# Substitutions in a nanobody designed against a HicB-like antitoxin

The target was a HicB-like antitoxin domain-containing protein, with the sequence: MHRFLVVIEKANNNYSAYSPDLPGCVATGSTREEAEKNIYEAIEMHVQGLLEDNLPIPESESFAEYVAIAEKSSTSSEVV

The binder was a nanobody (VHH), which began as: EVQLVESGGGVVQPGGSLRLSCAASGFTLSDAYTYWYRQAAGIERELIASISKQGAPWYVDSVKGRFTISRDNSENTMYLQMNSLRAEDTGLYYCAANVKREDGRGRRYWGQGTLVTVSS

Predicted structure:
């Protein structure tokens, strides 16, 4: 089983989706849900193609985190 | 039955332009995910551009702004317009397609490649 991070971004009039560890795997959709479905298919077909050609599957090395940055100085201690 | 045939390679001077074609048969391009790769001597194939089923393009940074991938569904042909060519763009250019077969699984097909030489 292979796992890949998917990033979905709001564009002008649609959503775009990609995986940082799979260059060239991109998709769009008119809704976030459609973009999710489409990037899943793109990744599935890309990985299946690599497997059938006996080509290496890229390692899933990407991670995503949200970082909270204060706009003003604060006395708050570090959290989470 | 599935075939991909590249054409349009040749010798150009730096700063010149070429348009590569990838004619597909045995499947419909708009039902597939398609790609351009290139391979310089002694180096592994490098993915340089792709176009999704929905028509969304992707480019590797080294060609972004200079190369444009496109698809003409009426001709069942994918193109790569290459502008502002540099010596480092020299190599064999391959098209590839991930096609869903009747059993629901994807398979990748490759063309034979077309040679691009950028020399002064």
């Amino acid at each position: 089983m292979h796992r890949f991070l998917v990033v979905i971004e709001k564009a002008n009039n649609n959503y775009s989706a990609y995986s940082p560890d799979l260059p060239g795997c991109v998709a769009t959709g008119s809704t976030r849900e459609e973009a999710e479905k489409n990037i899943y298919e793109a990744i599935e077909m890309h990985v299946q193609g690599l497997l059938e050609d006996n080509l290496p599957i890229p390692e899933s090395e990407s991670f995503a985190e949200y970082v909270a940055i204060a706009e003003k100085s604060s006395t708050s201690s570090e959290v989470v | 039955e599935v075939q991909l045939v590249e054409s349009g390679g040749g010798v150009v001077q730096p700063g010149g332009s070429l348009r590569l074609s990838c004619a597909a048969s045995g499947f419909t391009l708009s039902d597939a995910y398609t790609y351009w790769y290139r391979q310089a001597a002694g180096i592994e194939r490098e993915l340089i551009a792709s176009i999704s089923k929905q028509g969304a393009p992707w480019y590797v940074d080294s060609v972004k702004g200079r190369f444009t991938i496109s698809r003409d569904n009426s001709e069942n042909t994918m193109y790569l317009q290459m502008n502002s060519l540099r010596a480092e763009d020299t190599g064999l250019y391959y098209c590839a397609a991930n096609v869903k077969r009747e059993d629901g699984r994807g398979r990748r097909y490759w063309g034979q490649g077309t040679l691009v030489t950028v020399s002064s």

The site combined a helical stretch of the target, N38 to D53, with a loop at P23 and G24 and a strand from V26 to T28. It offered hydrophobic side chains, including V26, A42 and M45, alongside the acidic E41, E44, E52 and D53. Residues are numbered sequentially along each chain, without an antibody scheme.

All structures and effects on binding described here were computed, and none was measured in a laboratory. Each mutant was made from, and compared with, the best design so far, called the incumbent.

## S50Y + R107K

Predicted binding was greatly reduced by S50Y + R107K. In CDR2, S50 had rested against target G24 and hydrogen-bonded to its backbone, while R107 in CDR3 only grazed target E52. The mutant could not be placed reliably on the target. Tyrosine may have been too large to fit beside the loop, although the pair left this unproven.

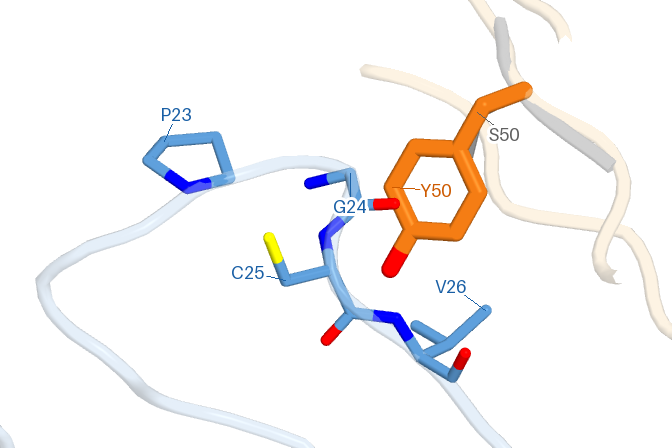
S50Y is overlaid on the earlier pose near target P23 to V26, with the old side chain gray, the new one orange and target residues blue. The close-ups each come from a single predicted structure, whose polar contacts are dashed; some don't hold up in repeat predictions, and the text doesn't count them.

## P57T + G106A

P57T + G106A was predicted to be advantageous and became the incumbent. In CDR3, A106 kept glycine's backbone hydrogen bond to target Q48 and added packing against M45 and Q48, plausibly through its methyl group. Position 57 in CDR2 remained peripheral, but neighbouring A56 settled against target V26 and A27. These gains apparently outweighed the loss of a hydrogen bond from binder N98 to the target M45 backbone and a salt bridge from binder K100 to target E41.

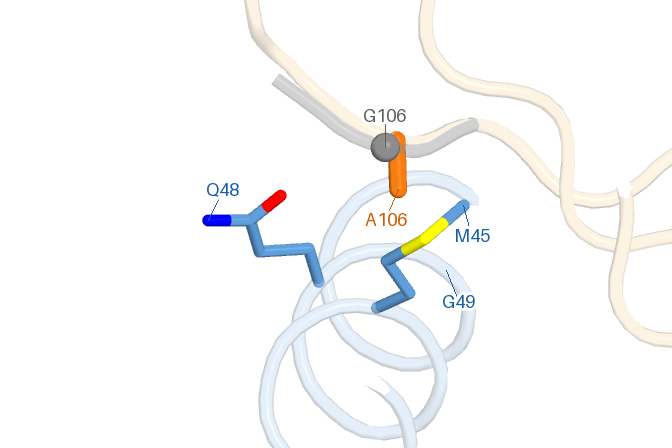
G106A is shown with target M45, Q48 and G49.

## K100M + R107D

The CDR3 mutant K100M + R107D was a far poorer predicted binder. Methionine preserved lysine's contact with target M45, but D107 put a negative charge near target E52, and binder R108 lost its hydrogen bond to target H46. Both substitutions removed positive charge facing an acidic helix, so either could have contributed.

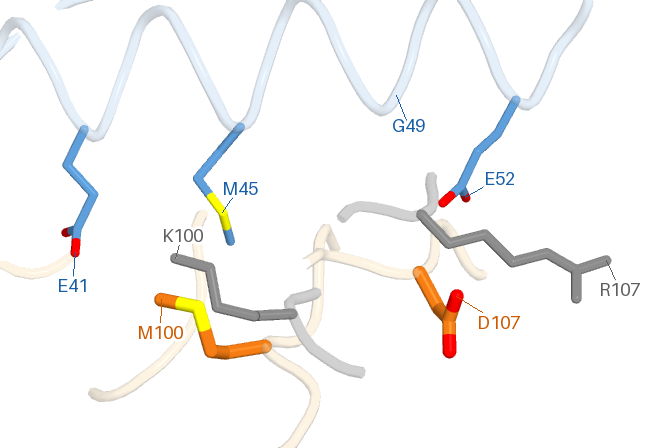
K100M + R107D is shown with target E41, M45, G49 and E52.

## Y35F + T57L

Y35F + T57L left predicted binding essentially unchanged and was not retained. Y35 in CDR1 had only brushed target G24 and H46, and phenylalanine still brushed G24. Leucine at 57, like threonine, scarcely reached target V26. Neither lost hydroxyl seemed important in this design.

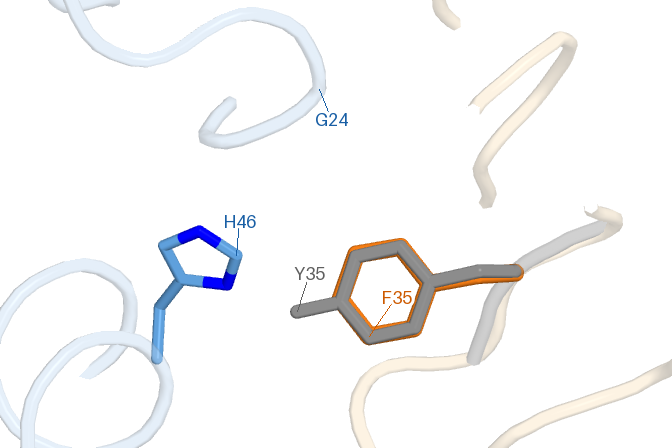
Y35F appears beside target G24 and H46.

## S50W + R101H

S50W + R101H was computed to be highly unfavorable. No dependable binding arrangement emerged. The substitutions replaced both the serine bonded to target G24 and a CDR3 arginine that formed a salt bridge with target E52. A second failure with a bulky residue at 50 suggested crowding, though the lost charge may also have mattered.

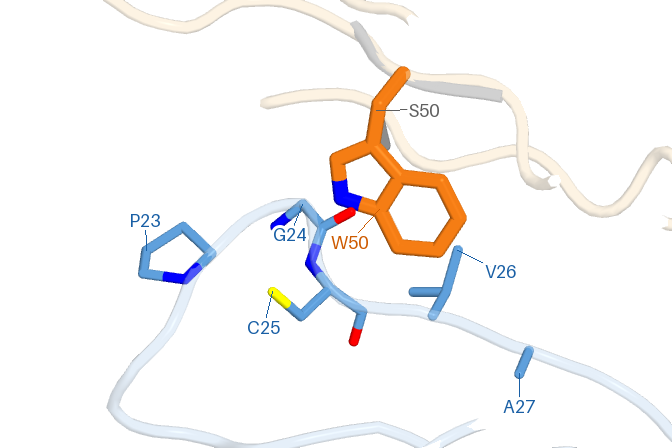
S50W is overlaid on the earlier pose with target P23 to A27.

## Y35T + R108S

Predicted binding was much weaker with Y35T + R108S. T35 made no lasting contact, and position 108 in CDR3 exchanged its hydrogen bond to target H46 for one to D53. Binder Y33 also lost its hold on target E41, as did binder K100 on target M45. Shortening two large side chains seemed to loosen the wider interface.

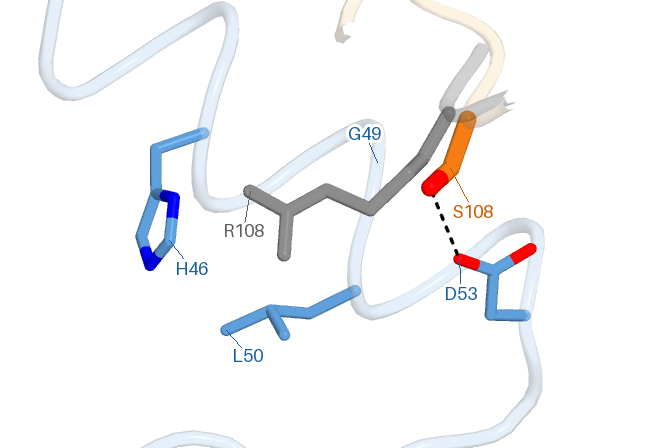
R108S is shown with target H46, G49, L50 and D53.

## Q54Y + G104Q

Q54Y + G104Q was predicted to be severely damaging. In CDR2, Y54 kept glutamine's packing against target N38 and added hydrogen bonds to N38 and E41. Position 104 in CDR3 lost only a marginal contact with target Q48. The contacts did not explain the decline.

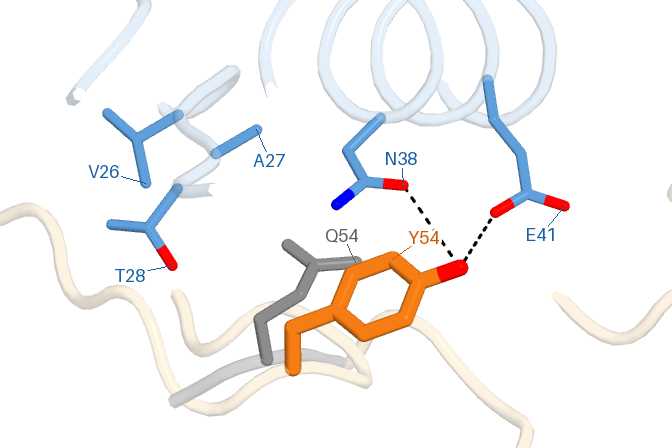
Q54Y appears with target V26 to T28, N38 and E41.

## K100R

Predicted binding improved with K100R, which was carried forward. Arginine lay against target M45 as lysine had, and added a salt bridge to E44. Binder Y33 also gained a hydrogen bond to the target N38 backbone. Since the charge was unchanged, the benefit probably came from the reach and broader hydrogen-bonding surface of the guanidinium group.

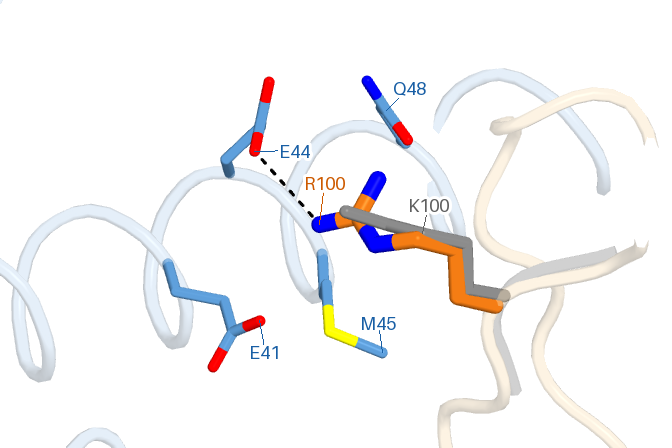
K100R is shown with target E41, E44, M45 and Q48.

## K53V

K53V gave a poorer predicted binder. K53 in CDR2 had formed a salt bridge with target E41, whereas the short, uncharged valine made no persistent contact. This single substitution suggested that the charge pair was useful.

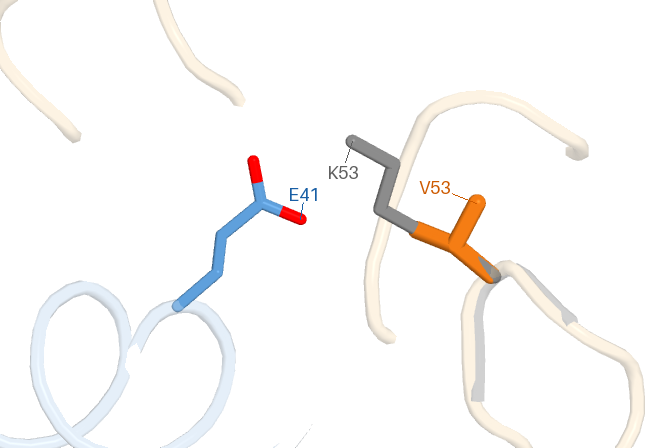
K53V appears opposite target E41.

## Q54Y

On its own, Q54Y sharply reduced predicted binding. Tyrosine again lay against target N38 and bonded to E41, but binder Y33 lost its bond to the N38 backbone, and binder S52 lost its packing against target V26. The ring may have gained its hydrogen bond at its neighbours' expense, and it could account for the earlier result with G104Q.

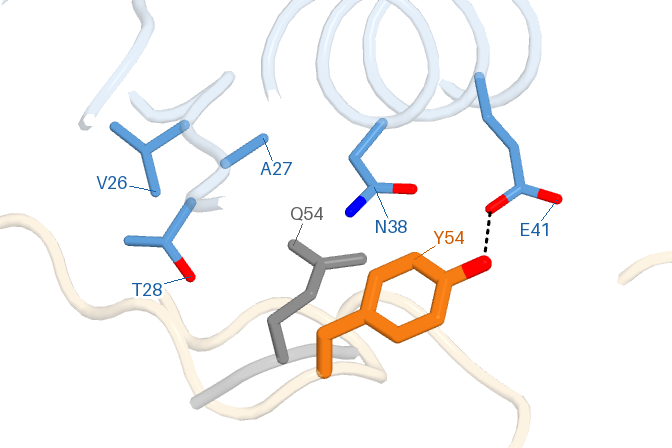
The single substitution Q54Y is shown with target V26 to T28, N38 and E41.

## Y33I + N98A

Y33I + N98A was computed to be favorable, and this mutant became the incumbent. In CDR1, I33 gave up tyrosine's contacts with target N38 and E41 but stayed against A42 and M45. A98 in CDR3 likewise kept contact with M45. Meanwhile, binder Y35 gained packing and a hydrogen bond with target H46, and binder R100 added a salt bridge to target E41. Smaller nonpolar residues may have let their neighbours engage the helix, though neither substitution was tested alone.

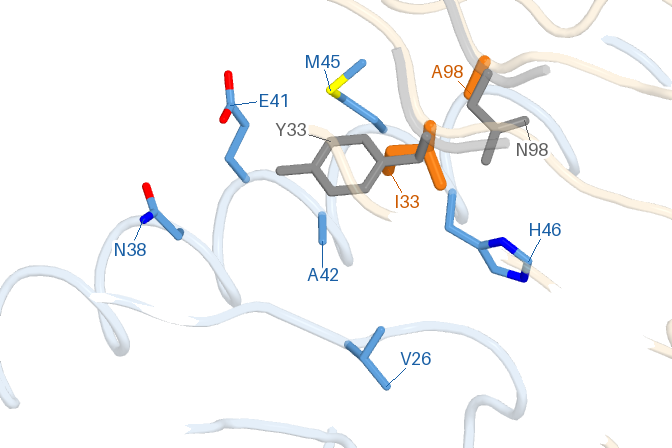
Y33I + N98A is shown with target V26, N38, E41, A42, M45 and H46.

## A56L + R107K

A56L + R107K was predicted to be tolerated, with no clear gain, and the incumbent stood. Leucine extended alanine's contacts with target V26 and A27 to T28. Lysine stayed against target E52 but lacked the salt bridge that R107 had by then formed.

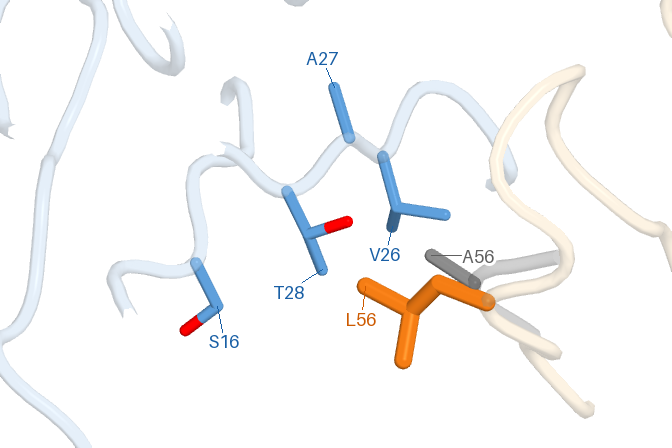
A56L appears with target S16 and V26 to T28.

## R107K

With R107K alone, predicted binding was again about the same, and the substitution was not kept. The salt bridge to target E52 disappeared, as did a hydrogen bond from binder R108 to target H46, at little apparent cost. This implied that A56L was also roughly neutral, and that S50Y had probably caused the first mutant's decline.

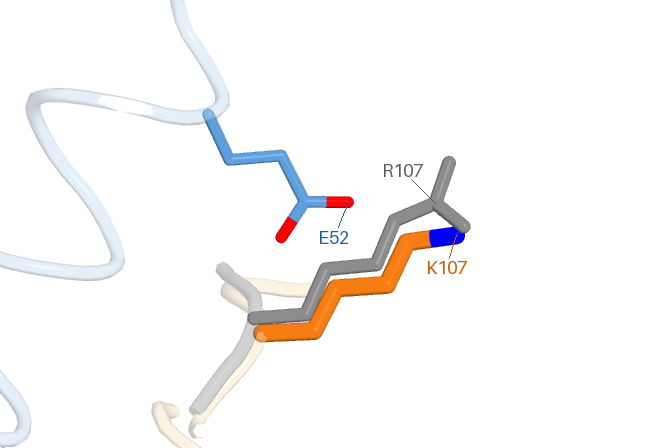
R107K is shown beside target E52.

## A56F + A106L

A much poorer predicted binder resulted from A56F + A106L. F56 reached target S16 and T28 but left A27, while L106 reached target E44 but lost the backbone hydrogen bond to Q48. Binder Y35 also disengaged from target H46, and binder S50 lost its packing against target G24. Extra bulk at either position may have pushed the surfaces out of register.

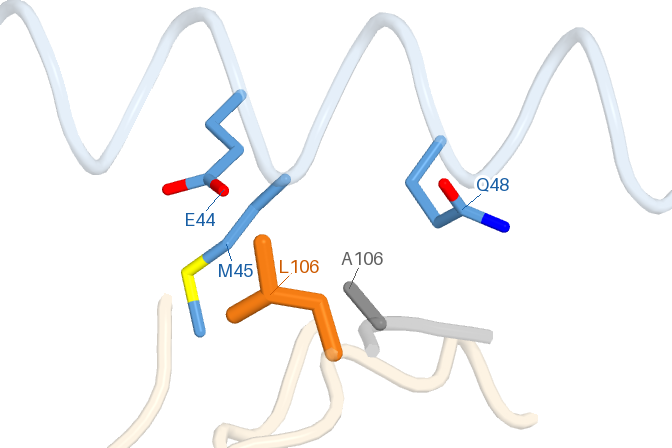
A106L appears with target E44, M45 and Q48.

## R100S + A106G

R100S + A106G made predicted binding far weaker. Serine lost the salt bridges to target E41 and E44 and hardly reached M45. Glycine lost alanine's packing against M45 and Q48, along with the backbone bond. Together they removed much of CDR3's contact with the helix, the likely cause of the decline.

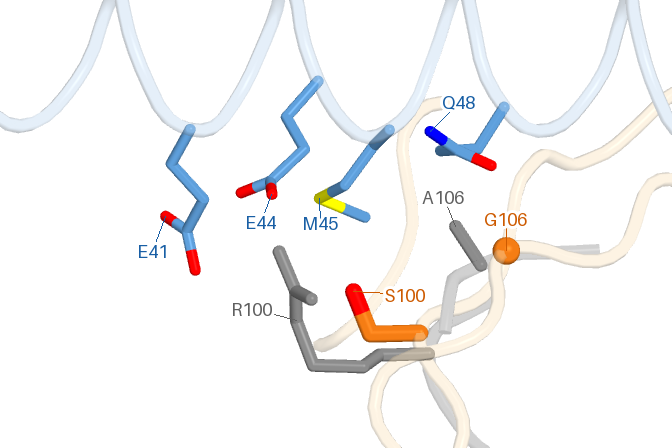
R100S + A106G is shown with target E41, E44, M45 and Q48.

## Y35H + A56T

Y35H + A56T was computed to be strongly unfavorable. Histidine kept neither of tyrosine's interactions with target H46, threonine traded target A27 for T28, and binder S50 lost its bond to the target G24 backbone. Since leucine had been tolerated at 56, Y35H was the likelier cause, although an effect of threonine's polar, branched side chain could not be excluded.

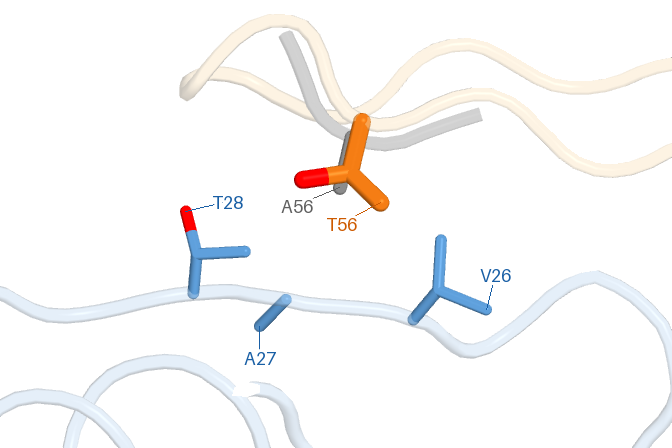
A56T appears with target V26, A27 and T28.

## The final design: Y33I + P57T + N98A + K100R + G106A

The best design overall was the incumbent established by Y33I + N98A, a far better predicted binder than the starting nanobody, with a confidently modelled interface. Its sequence was: EVQLVESGGGVVQPGGSLRLSCAASGFTLSDAITYWYRQAAGIERELIASISKQGATWYVDSVKGRFTISRDNSENTMYLQMNSLRAEDTGLYYCAAAVRREDGRARRYWGQGTLVTVSS

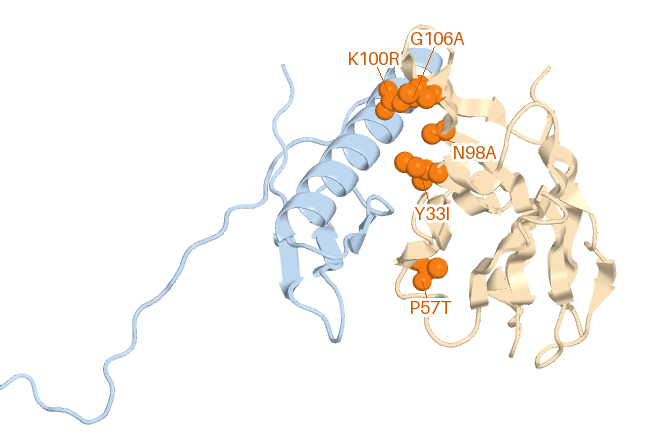
The whole final complex is shown with the target pale blue, the binder pale orange and the substituted side chains as orange spheres.

The predictions favored compact nonpolar residues around target M45, supplied by binder I33, A98 and A106, with positive charges alongside: R100 for target E41 and E44, and K53 for E41. Further along the helix, binder Y35 and R108 engaged target H46, and framework W110 bonded to target D53, while either arginine or lysine served at binder position 107. Against the target's loop and strand, the favored binder kept small residues at S50 and S52 beside the aromatic W58, with alanine or leucine at 56.

The predictions disfavored tyrosine at binder position 54 and valine in place of K53. Less certainly, because the evidence came from paired substitutions, they also argued against large aromatics at 50, leucine at 106, histidine or threonine at 35, and removing positive charge from CDR3. Added contacts did not improve predicted binding when they displaced much of the surrounding fit.